# Nanobody edits against a DUF3024 domain-containing protein

The target was a DUF3024 domain-containing protein from Quatrionicoccus australiensis.

Target sequence: MTLPVLIRHLAQTKIEAYCNQRLPAHLPEQVRIDIEIDGDAVTLVESRPHFQHPERWSRLPVARFCFNPASNTWTLFRPHFGPHETWLPYPAKPERDLEKLISLLDTDQTGAFWG

Starting nanobody, numbered sequentially along the chain: QVQLQESGGGLVQAGGSLRLTCALSERNDSINRLGWFRQPPGKEREFVASLFLYDGKTHYTDSVKGRFTISRDNAENTLYLQMNSLKTEDTAVYYCAASEAFLAGAFDAYVYWGQGTQVTVSS

Folding the sequences together gives this model.
């Protein structure tokens, strides 16, 4: 099931504001945090031109938020080491308030996101 | 390809100190972040500390803050992890790693890895 339109808009607005606040002042102009929305998932990735092949883009996962419409809650996921992009739940309970999970992402006690 | 080689692991009593060293085989302008990870017995590899080369800022997992210090010697192309006040839960294989990422700090962002060095903390 896709995200309800209002929930998608509110999530995108909050996550975009956080990403803009997080960016260091002196990054190369082409490095950015992209927000990918697919189904009930909102994924943060670092995007930049590939070092050796600048016509291609490198994409590096940072964090994922998944919405469960049955419980009206969000779950925070961290990237998992492996040959393919996989995601594991961050050790925190699901939250109705997305900003609580954004706060956990920002604190990053274990270095799972910004390490 | 840059190669990473750890040294300095060993057996130490709780409360003791060790200094891990990671030699990088060459400078690589695409590397933006250096880090230390560890794999405790029977657990997944976990983040310990990192150093952003652009501005020298460091990041630590909470369980090692105040006890561990990451640093580098740019002239010798060497990364260090000073581990003080060691606890038995610090027992792990420690890995040096390097990343081309500017922001992402997850496992998959680190693409260059050493072979690991064993640290064992006895009570």
């Amino acid at each position: 099931m896709t995200l309800p339109v209002l929930i998608r808009h509110l999530a995108q607005t909050k996550i975009e504001a956080y990403c803009n606040q997080r960016l260091p002042a002196h990054l190369p102009e082409q490095v950015r945090i992209d927000i990918e929305i697919d189904g009930d998932a909102v994924t943060l990735v670092e995007s930049r031109p590939h070092f050796q092949h600048p016509e291609r883009w490198s994409r590096l996962p940072v964090a994922r938020f998944c919405f469960n419409p049955a419980s009206n809650t969000w779950t925070l996921f961290r990237p998992h080491f492996g040959p393919h992009e996989t995601w594991l739940p961050y050790p925190a309970k699901p939250e109705r308030d997305l900003e609580k999970l954004i706060s956990l992402l920002d604190t990053d006690q274990t270095g799972a996101f910004w390490g | 390809q840059v190669q990473l080689q750890e040294s300095g692991g060993g057996l130490v009593q709780a409360g003791g100190s060790l200094r891990l060293t990671c030699a990088l085989s060459e400078r690589n302008d695409s590397i933006n972040r250096l880090g230390w990870f560890r794999q405790p017995p029977g657990k997944e590899r976990e983040f310990v500390a990192s150093l952003f080369l652009y501005d020298g800022k460091t990041h630590y997992t909470d369980s090692v803050k105040g006890r561990f210090t990451i640093s580098r010697d740019n002239a010798e192309n060497t990364l260090y992890l000073q581990m003080n006040s060691l606890k038995t839960e610090d027992t792990a294989v420690y890995y040096c790693a390097a990343s081309e990422a500017f922001l992402a700090g997850a496992f998959d962002a680190y693409v260059y890895w050493g072979q690991g060095t064993q640290v064992t903390v006895s009570s």

All structures and binding outcomes here were predicted by a model, and experiments might show something different.

## The contacts with target F51 and F81

The first mutant carried S30R in the nanobody's CDR1, and predicted affinity increased. Serine had rested against the target's F51, and arginine kept that partner. Its long side chain can cover more of an aromatic ring and attract the ring's face with its positive charge, which may explain the gain. Other contacts shifted too: binder Y54 reached target P28 and binder D108 reached target F81, while a salt bridge from binder E44 to target R78 disappeared. This mutant became the working design.

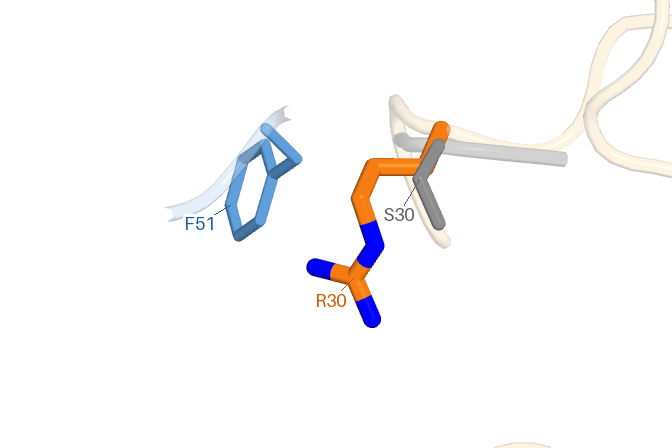
S30R beside target F51, with the old side chain in gray, the new one in orange and target residues in blue. Each close-up shows one of several predicted models, with close polar atoms joined by dashes; a bond that most other predictions lack is treated as absent in the text.

D108E, in CDR3, left predicted affinity essentially unchanged. Aspartate and glutamate both lay against the target's F81. The edit kept the negative charge and added only a methylene group, which apparently found nothing further to do. The working design kept D108.

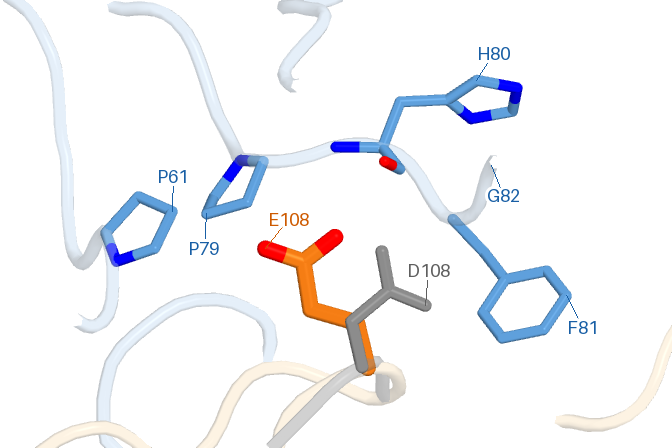
D108E with target P61, P79, H80, F81 and G82.

## The binder's aromatic residues and their target partners

The next mutant combined R30S, Y54S and F102Y, and it ranked worse. Serine at 30 no longer held on to target F51, and serine at 54, in CDR2, gave up the tyrosine's contacts with target H26 and P28. In CDR3, the new Y102 kept target P28 and V31 and traded E29 and R48 for L23, P24 and L27. Shortening two contacting side chains was a plausible cause of the decline, but the three effects could not be separated. None of the edits was kept.

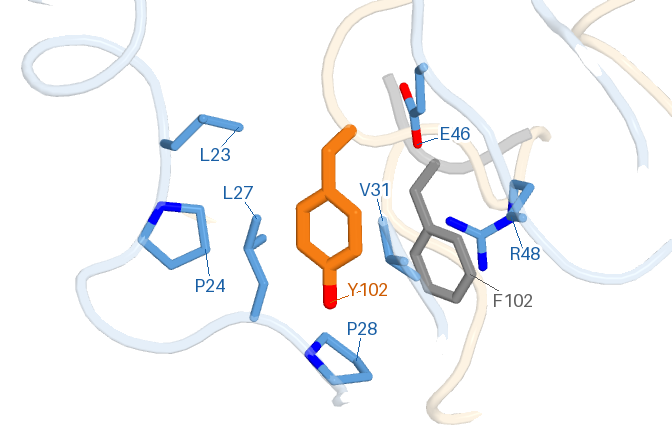
F102Y with target L23, P24, L27, P28, V31, E46 and R48.

With Y110N, near the end of CDR3, predicted affinity decreased. The tyrosine had only grazed G115, the last residue of the target chain, and asparagine made no lasting contact. A backbone hydrogen bond between binder D62 and target Q109 was also lost. So faint a direct contact hardly explained the result, and the ring may also have helped support CDR3. Tyrosine stayed.

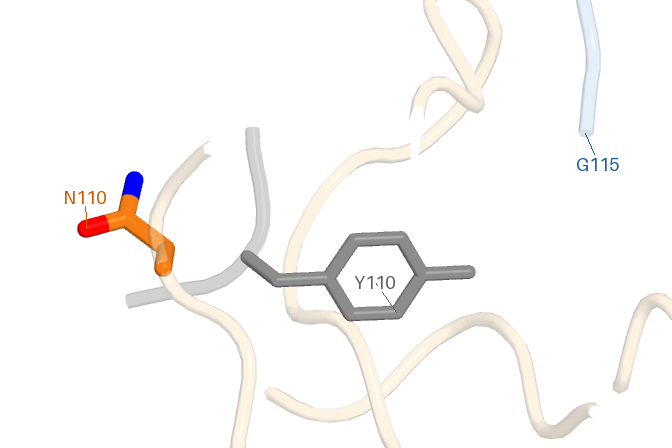
Y110N beside target G115.

R30F, S50L and Y110M together ranked far worse, and the model could not place this mutant reliably on the target. In the working design, R30 lay against target F51, S50 in CDR2 hydrogen-bonded to the backbone of target G115, and Y110 brushed that same glycine. Leucine cannot make the serine's side-chain hydrogen bond and needs more room, so it may have disturbed the fit around the chain end. No single edit could be blamed, and all three were dropped.

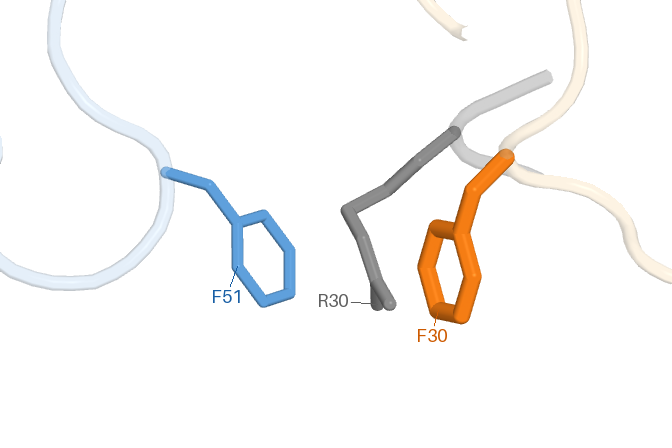
R30F beside target F51, with the mutant laid onto the earlier design's position in the complex.

## CDR3 along the target's E46 strand and L23–I33 surface

The E100W mutant ranked worse than the working design. Binder E100 had hydrogen-bonded to target R48 through its backbone. Tryptophan preserved that bond and spread across target R48, H50, F51, S58 and L60, but binder Y54 lost target P28 and binder F102 lost R48. The bulky ring may have displaced its neighbors, and the edit also removed a negative charge near the target's arginine. A wider footprint had not paid off, and E100 was retained.

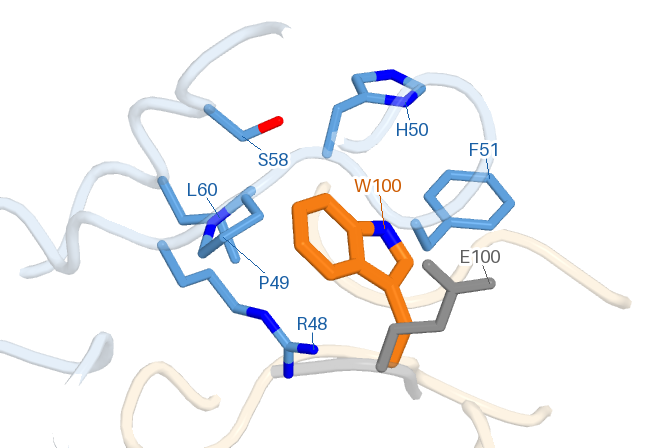
E100W with target R48, P49, H50, F51, S58 and L60.

Y54F, F102T and F107H, made together, ranked about level with the working design. F54 still lay against target H26 and P28, and H107 in CDR3 still met target F81, so both edits preserved a ring and its partners. The smaller T102 gave up target P28 and E29, but touched L27 and V31, kept the backbone hydrogen bond to E46 and formed a hydrogen bond with R48. That polar contact may have offset the lost ring, although gains and losses could also have cancelled across the three positions. The working design stayed as it was.

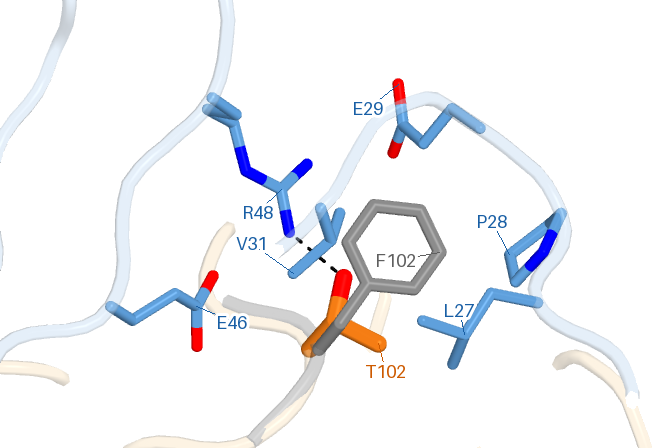
F102T with target L27, P28, E29, V31, E46 and R48.

Predicted affinity increased with the CDR3 combination F102Y, L103F and A106G. Y102 kept the phenylalanine's contacts with target P28, E29 and V31 and exchanged R48 for L27. At 103, leucine had sat among target P24, V31, I33 and W114. Phenylalanine kept these and extended to L23, L27, R32 and E46, suggesting that it filled this largely hydrophobic pocket more completely. Both positions retained their backbone hydrogen bonds to target E46.

At 106, alanine had touched target P79, whereas glycine made a backbone-to-backbone hydrogen bond with target G111. Binder Y110 also settled against target G115. This mutant alone could not show which edit mattered most. All three joined S30R in the working design.

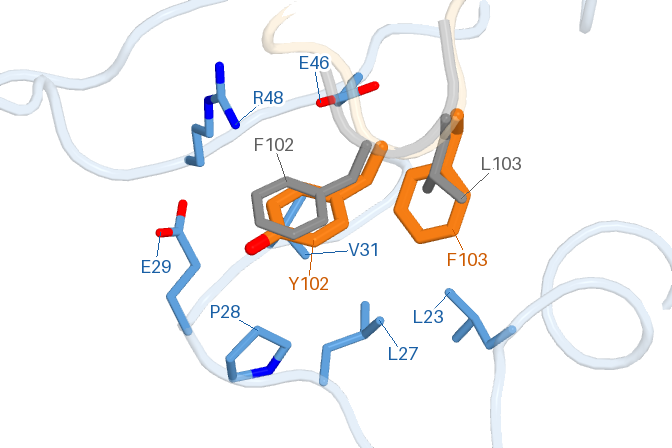
L103F and F102Y with target L23, L27, P28, E29, V31, E46 and R48.

Adding Y54R while reversing two of those edits, with Y102F and F103L, gave a mutant that ranked worse. Binder Y54 had been lying against target H26, L27 and P28 and hydrogen-bonding to the H26 backbone, but arginine kept only P28. F102 traded target E29 for R48, and L103 lost target L23, V31 and R32. The hydrogen bond from binder G106 to target G111 vanished even though the glycine remained. Poorer coverage of the target's nonpolar surface was a reasonable explanation, though the edits' shares were unknown. None was adopted.

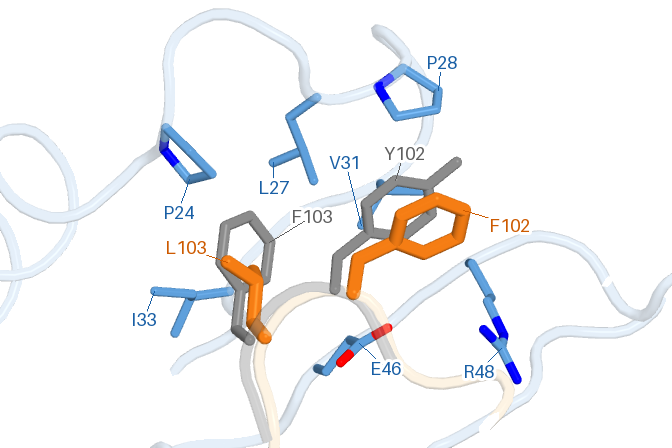
F103L and Y102F with target P24, L27, P28, V31, I33, E46 and R48.

Y102L on its own decreased predicted affinity. Leucine kept target P28 and V31 and the backbone bond to E46, but did not reach L27 or E29. Hydrophobic character alone seemed insufficient, perhaps because a branched side chain covered this surface less well than a flat ring. The edit was set aside.

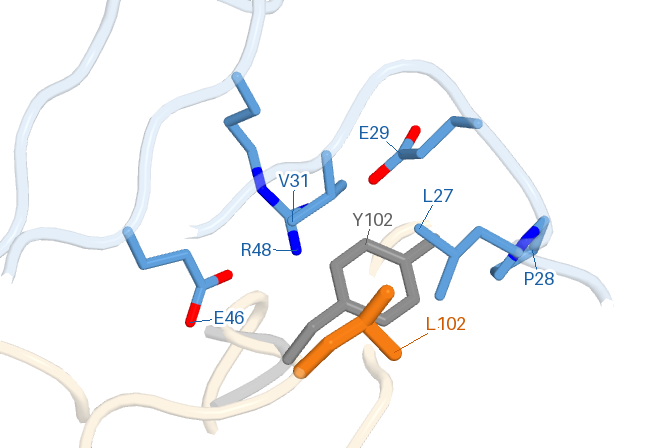
Y102L with target L27, P28, E29, V31, E46 and R48.

For Y102K at the same position, the decrease in predicted affinity was large. Lysine retained only target V31 and the backbone bond to E46. Binder Y54 also lost its hydrogen bond to target H26, and binder D108 came away from target F81. A flexible, positive side chain probably suited a nonpolar patch near target R48 poorly. Y102 remained, although the earlier threonine mutant cautioned against treating a ring here as indispensable.

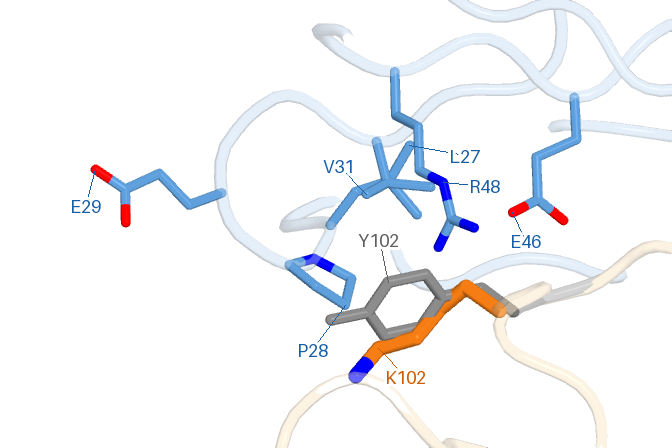
Y102K with target L27, P28, E29, V31, E46 and R48.

## Around the target's C-terminal loop

Y110N was tried again on the updated working design, where it ranked far worse. By now the tyrosine both lay against target G115 and hydrogen-bonded to its backbone. Asparagine did neither and merely skimmed target L60. Binder A104 lost its contact with L60, and binder G106 lost its bond to target G111. The same edit had cost less when Y110 was only loosely engaged, which suggested that the tyrosine's value depended on the surrounding loop. Y110 was again kept.

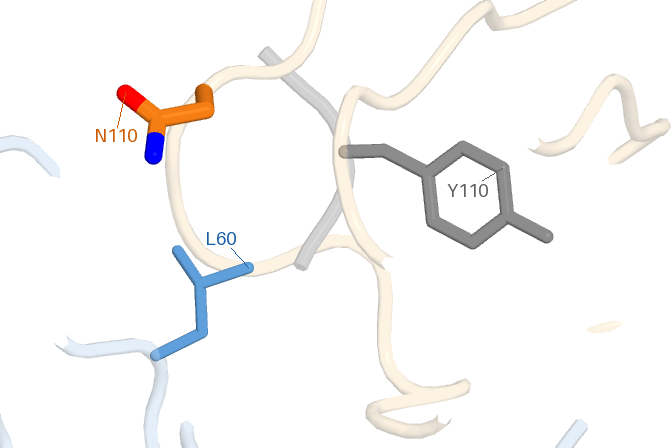
Y110N near target L60, with the old binder laid onto the mutant's position in the complex.

R33Q, in CDR1, brought a large decrease in predicted affinity. Arginine had made only glancing contact with target W114 and G115, and glutamine had no stable target partner. Elsewhere, binder framework residue F47 lost target G111, binder Y54 lost its bond to target H26, and binder R30 came close to the like-charged target R48. The direct contacts of R33 did not account for so large an effect, and the edit was rejected.

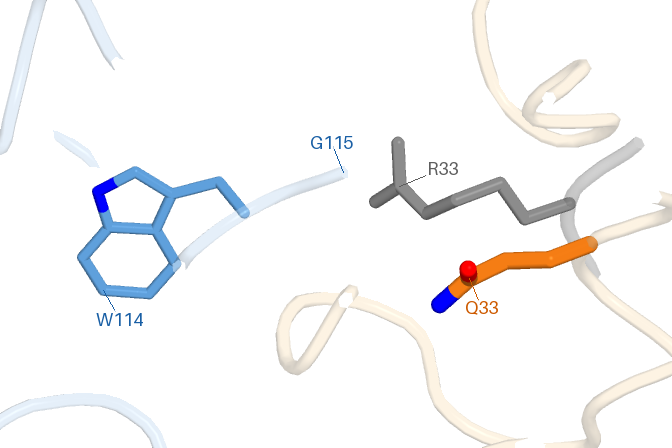
R33Q with target W114 and G115.

R33N also ranked far worse, and this time no dependable arrangement of the complex emerged. Like glutamine, asparagine is polar but lacks the arginine's charge and reach toward target W114 and G115. With no reliable new contacts to inspect, the cause stayed uncertain. The working design kept R33.

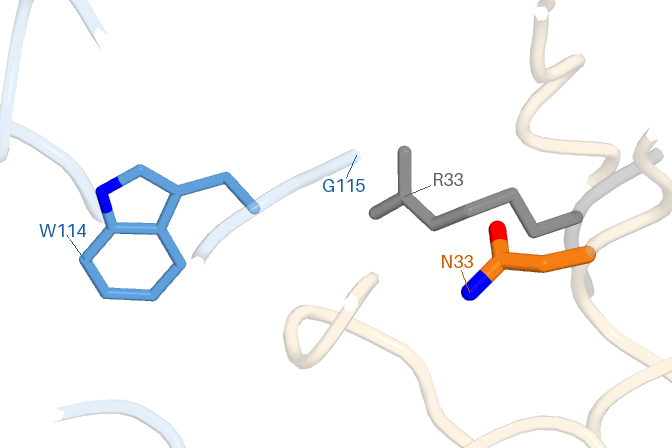
R33N with target W114 and G115.

A mutant carrying A101N, A104K and G106S in CDR3 showed a steep decrease in predicted affinity, again without a trustworthy binding geometry. Binder A101 had sat just within reach of target E46, R48 and L60. A104 had touched target L60 and bonded through its backbone to E46, while G106 had bonded to target G111. Each edit enlarged a small residue close to the target, so crowding was a plausible cause, but no position could be singled out. All three were discarded.

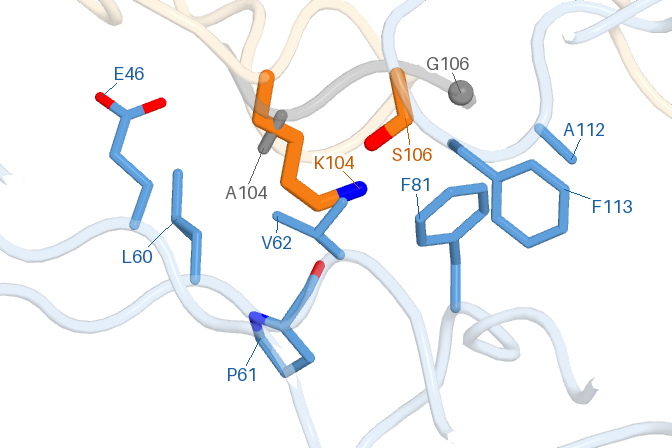
A104K and G106S with target E46, L60, P61, V62, F81, A112 and F113.

The R33S mutant ranked far below the working design. Serine made no persistent target contact, and binder H59 in CDR2 shifted its hydrogen bond from the backbone of target D108 to that of G115. Three neutral replacements of different sizes had now all fared badly. Arginine may have attracted the carboxylate at the target's chain end or organized the nearby binder loops, though the contacts established neither idea. It stayed in place.

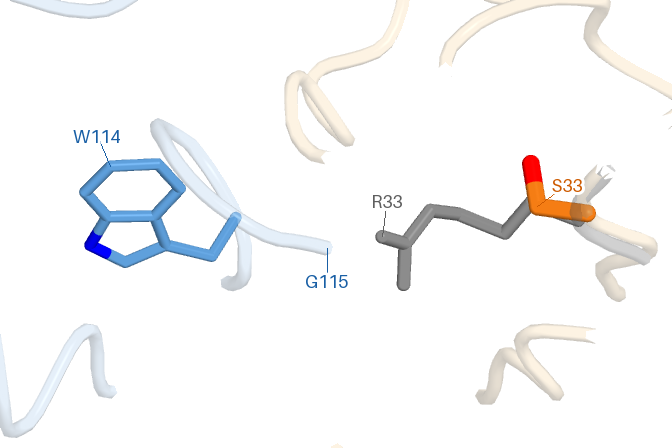
R33S with target W114 and G115.

Restoring alanine with G106A decreased predicted affinity. Alanine regained its contact with target P79 but lost the backbone hydrogen bond to target G111. Binder D108 and Y110 also lost their hydrogen bonds to the backbones of target F81 and G115, respectively. This mutant isolated one of the three edits adopted together and showed that glycine contributed in this setting. Having no side chain probably let the loop approach the target more closely or bend more favorably. G106 was retained.

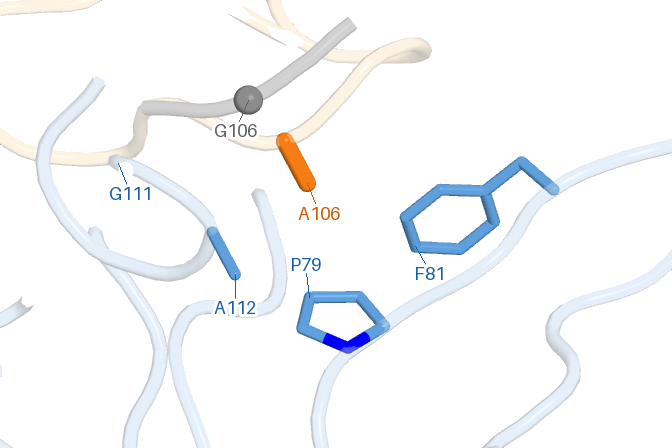
G106A with target P79, F81, G111 and A112.

## The resulting nanobody

The best design carried S30R, F102Y, L103F and A106G. It ranked far better than the starting nanobody, and its interface was predicted with moderate confidence.

Final sequence: QVQLQESGGGLVQAGGSLRLTCALSERNDRINRLGWFRQPPGKEREFVASLFLYDGKTHYTDSVKGRFTISRDNAENTLYLQMNSLKTEDTAVYYCAASEAYFAGGFDAYVYWGQGTQVTVSS

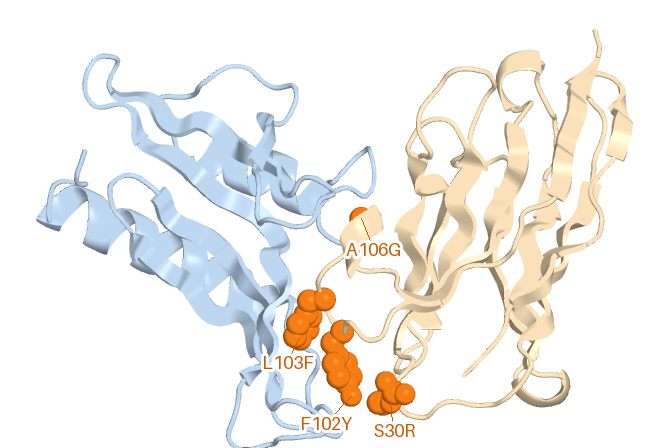
The whole final complex, with the target in pale blue, the binder in pale orange and the side chains that differ from the start as orange spheres.

## What this target wants from a binder

The predictions favored a CDR3 that anchored its backbone to the target and spread rings over the neighboring nonpolar surface. Binder residues 102 to 104 hydrogen-bonded to target E46, binder E100 to target R48, and binder G105 and G106 to target F113 and G111. Tyrosine at 102 covered target L27, P28, E29 and V31 and outranked leucine and lysine. Phenylalanine at 103 occupied the pocket lined by target L23, P24, L27, V31, I33 and W114, although its benefit was never isolated. Glycine was preferred at 106, and small residues appeared to suit 101 and 104.

Around the target's chain end, the predictions strongly favored binder R33 and Y110, with binder F47, S50, H59, T61 and D62 completing the contacts to the target's D108–G115 loop. Toward the edges, they favored arginine at 30 against target F51, and were consistent with a ring at 54 against target H26 and P28 and another at 107 against target F81. Either acidic residue served at binder position 108.

The changes that the predictions disfavored most were a neutral polar residue at 33, asparagine at 110, lysine at 102, and the combinations that enlarged 101, 104 and 106 or made 30, 50 and 110 more hydrophobic. Tryptophan at 100 also ranked worse despite touching more of the target.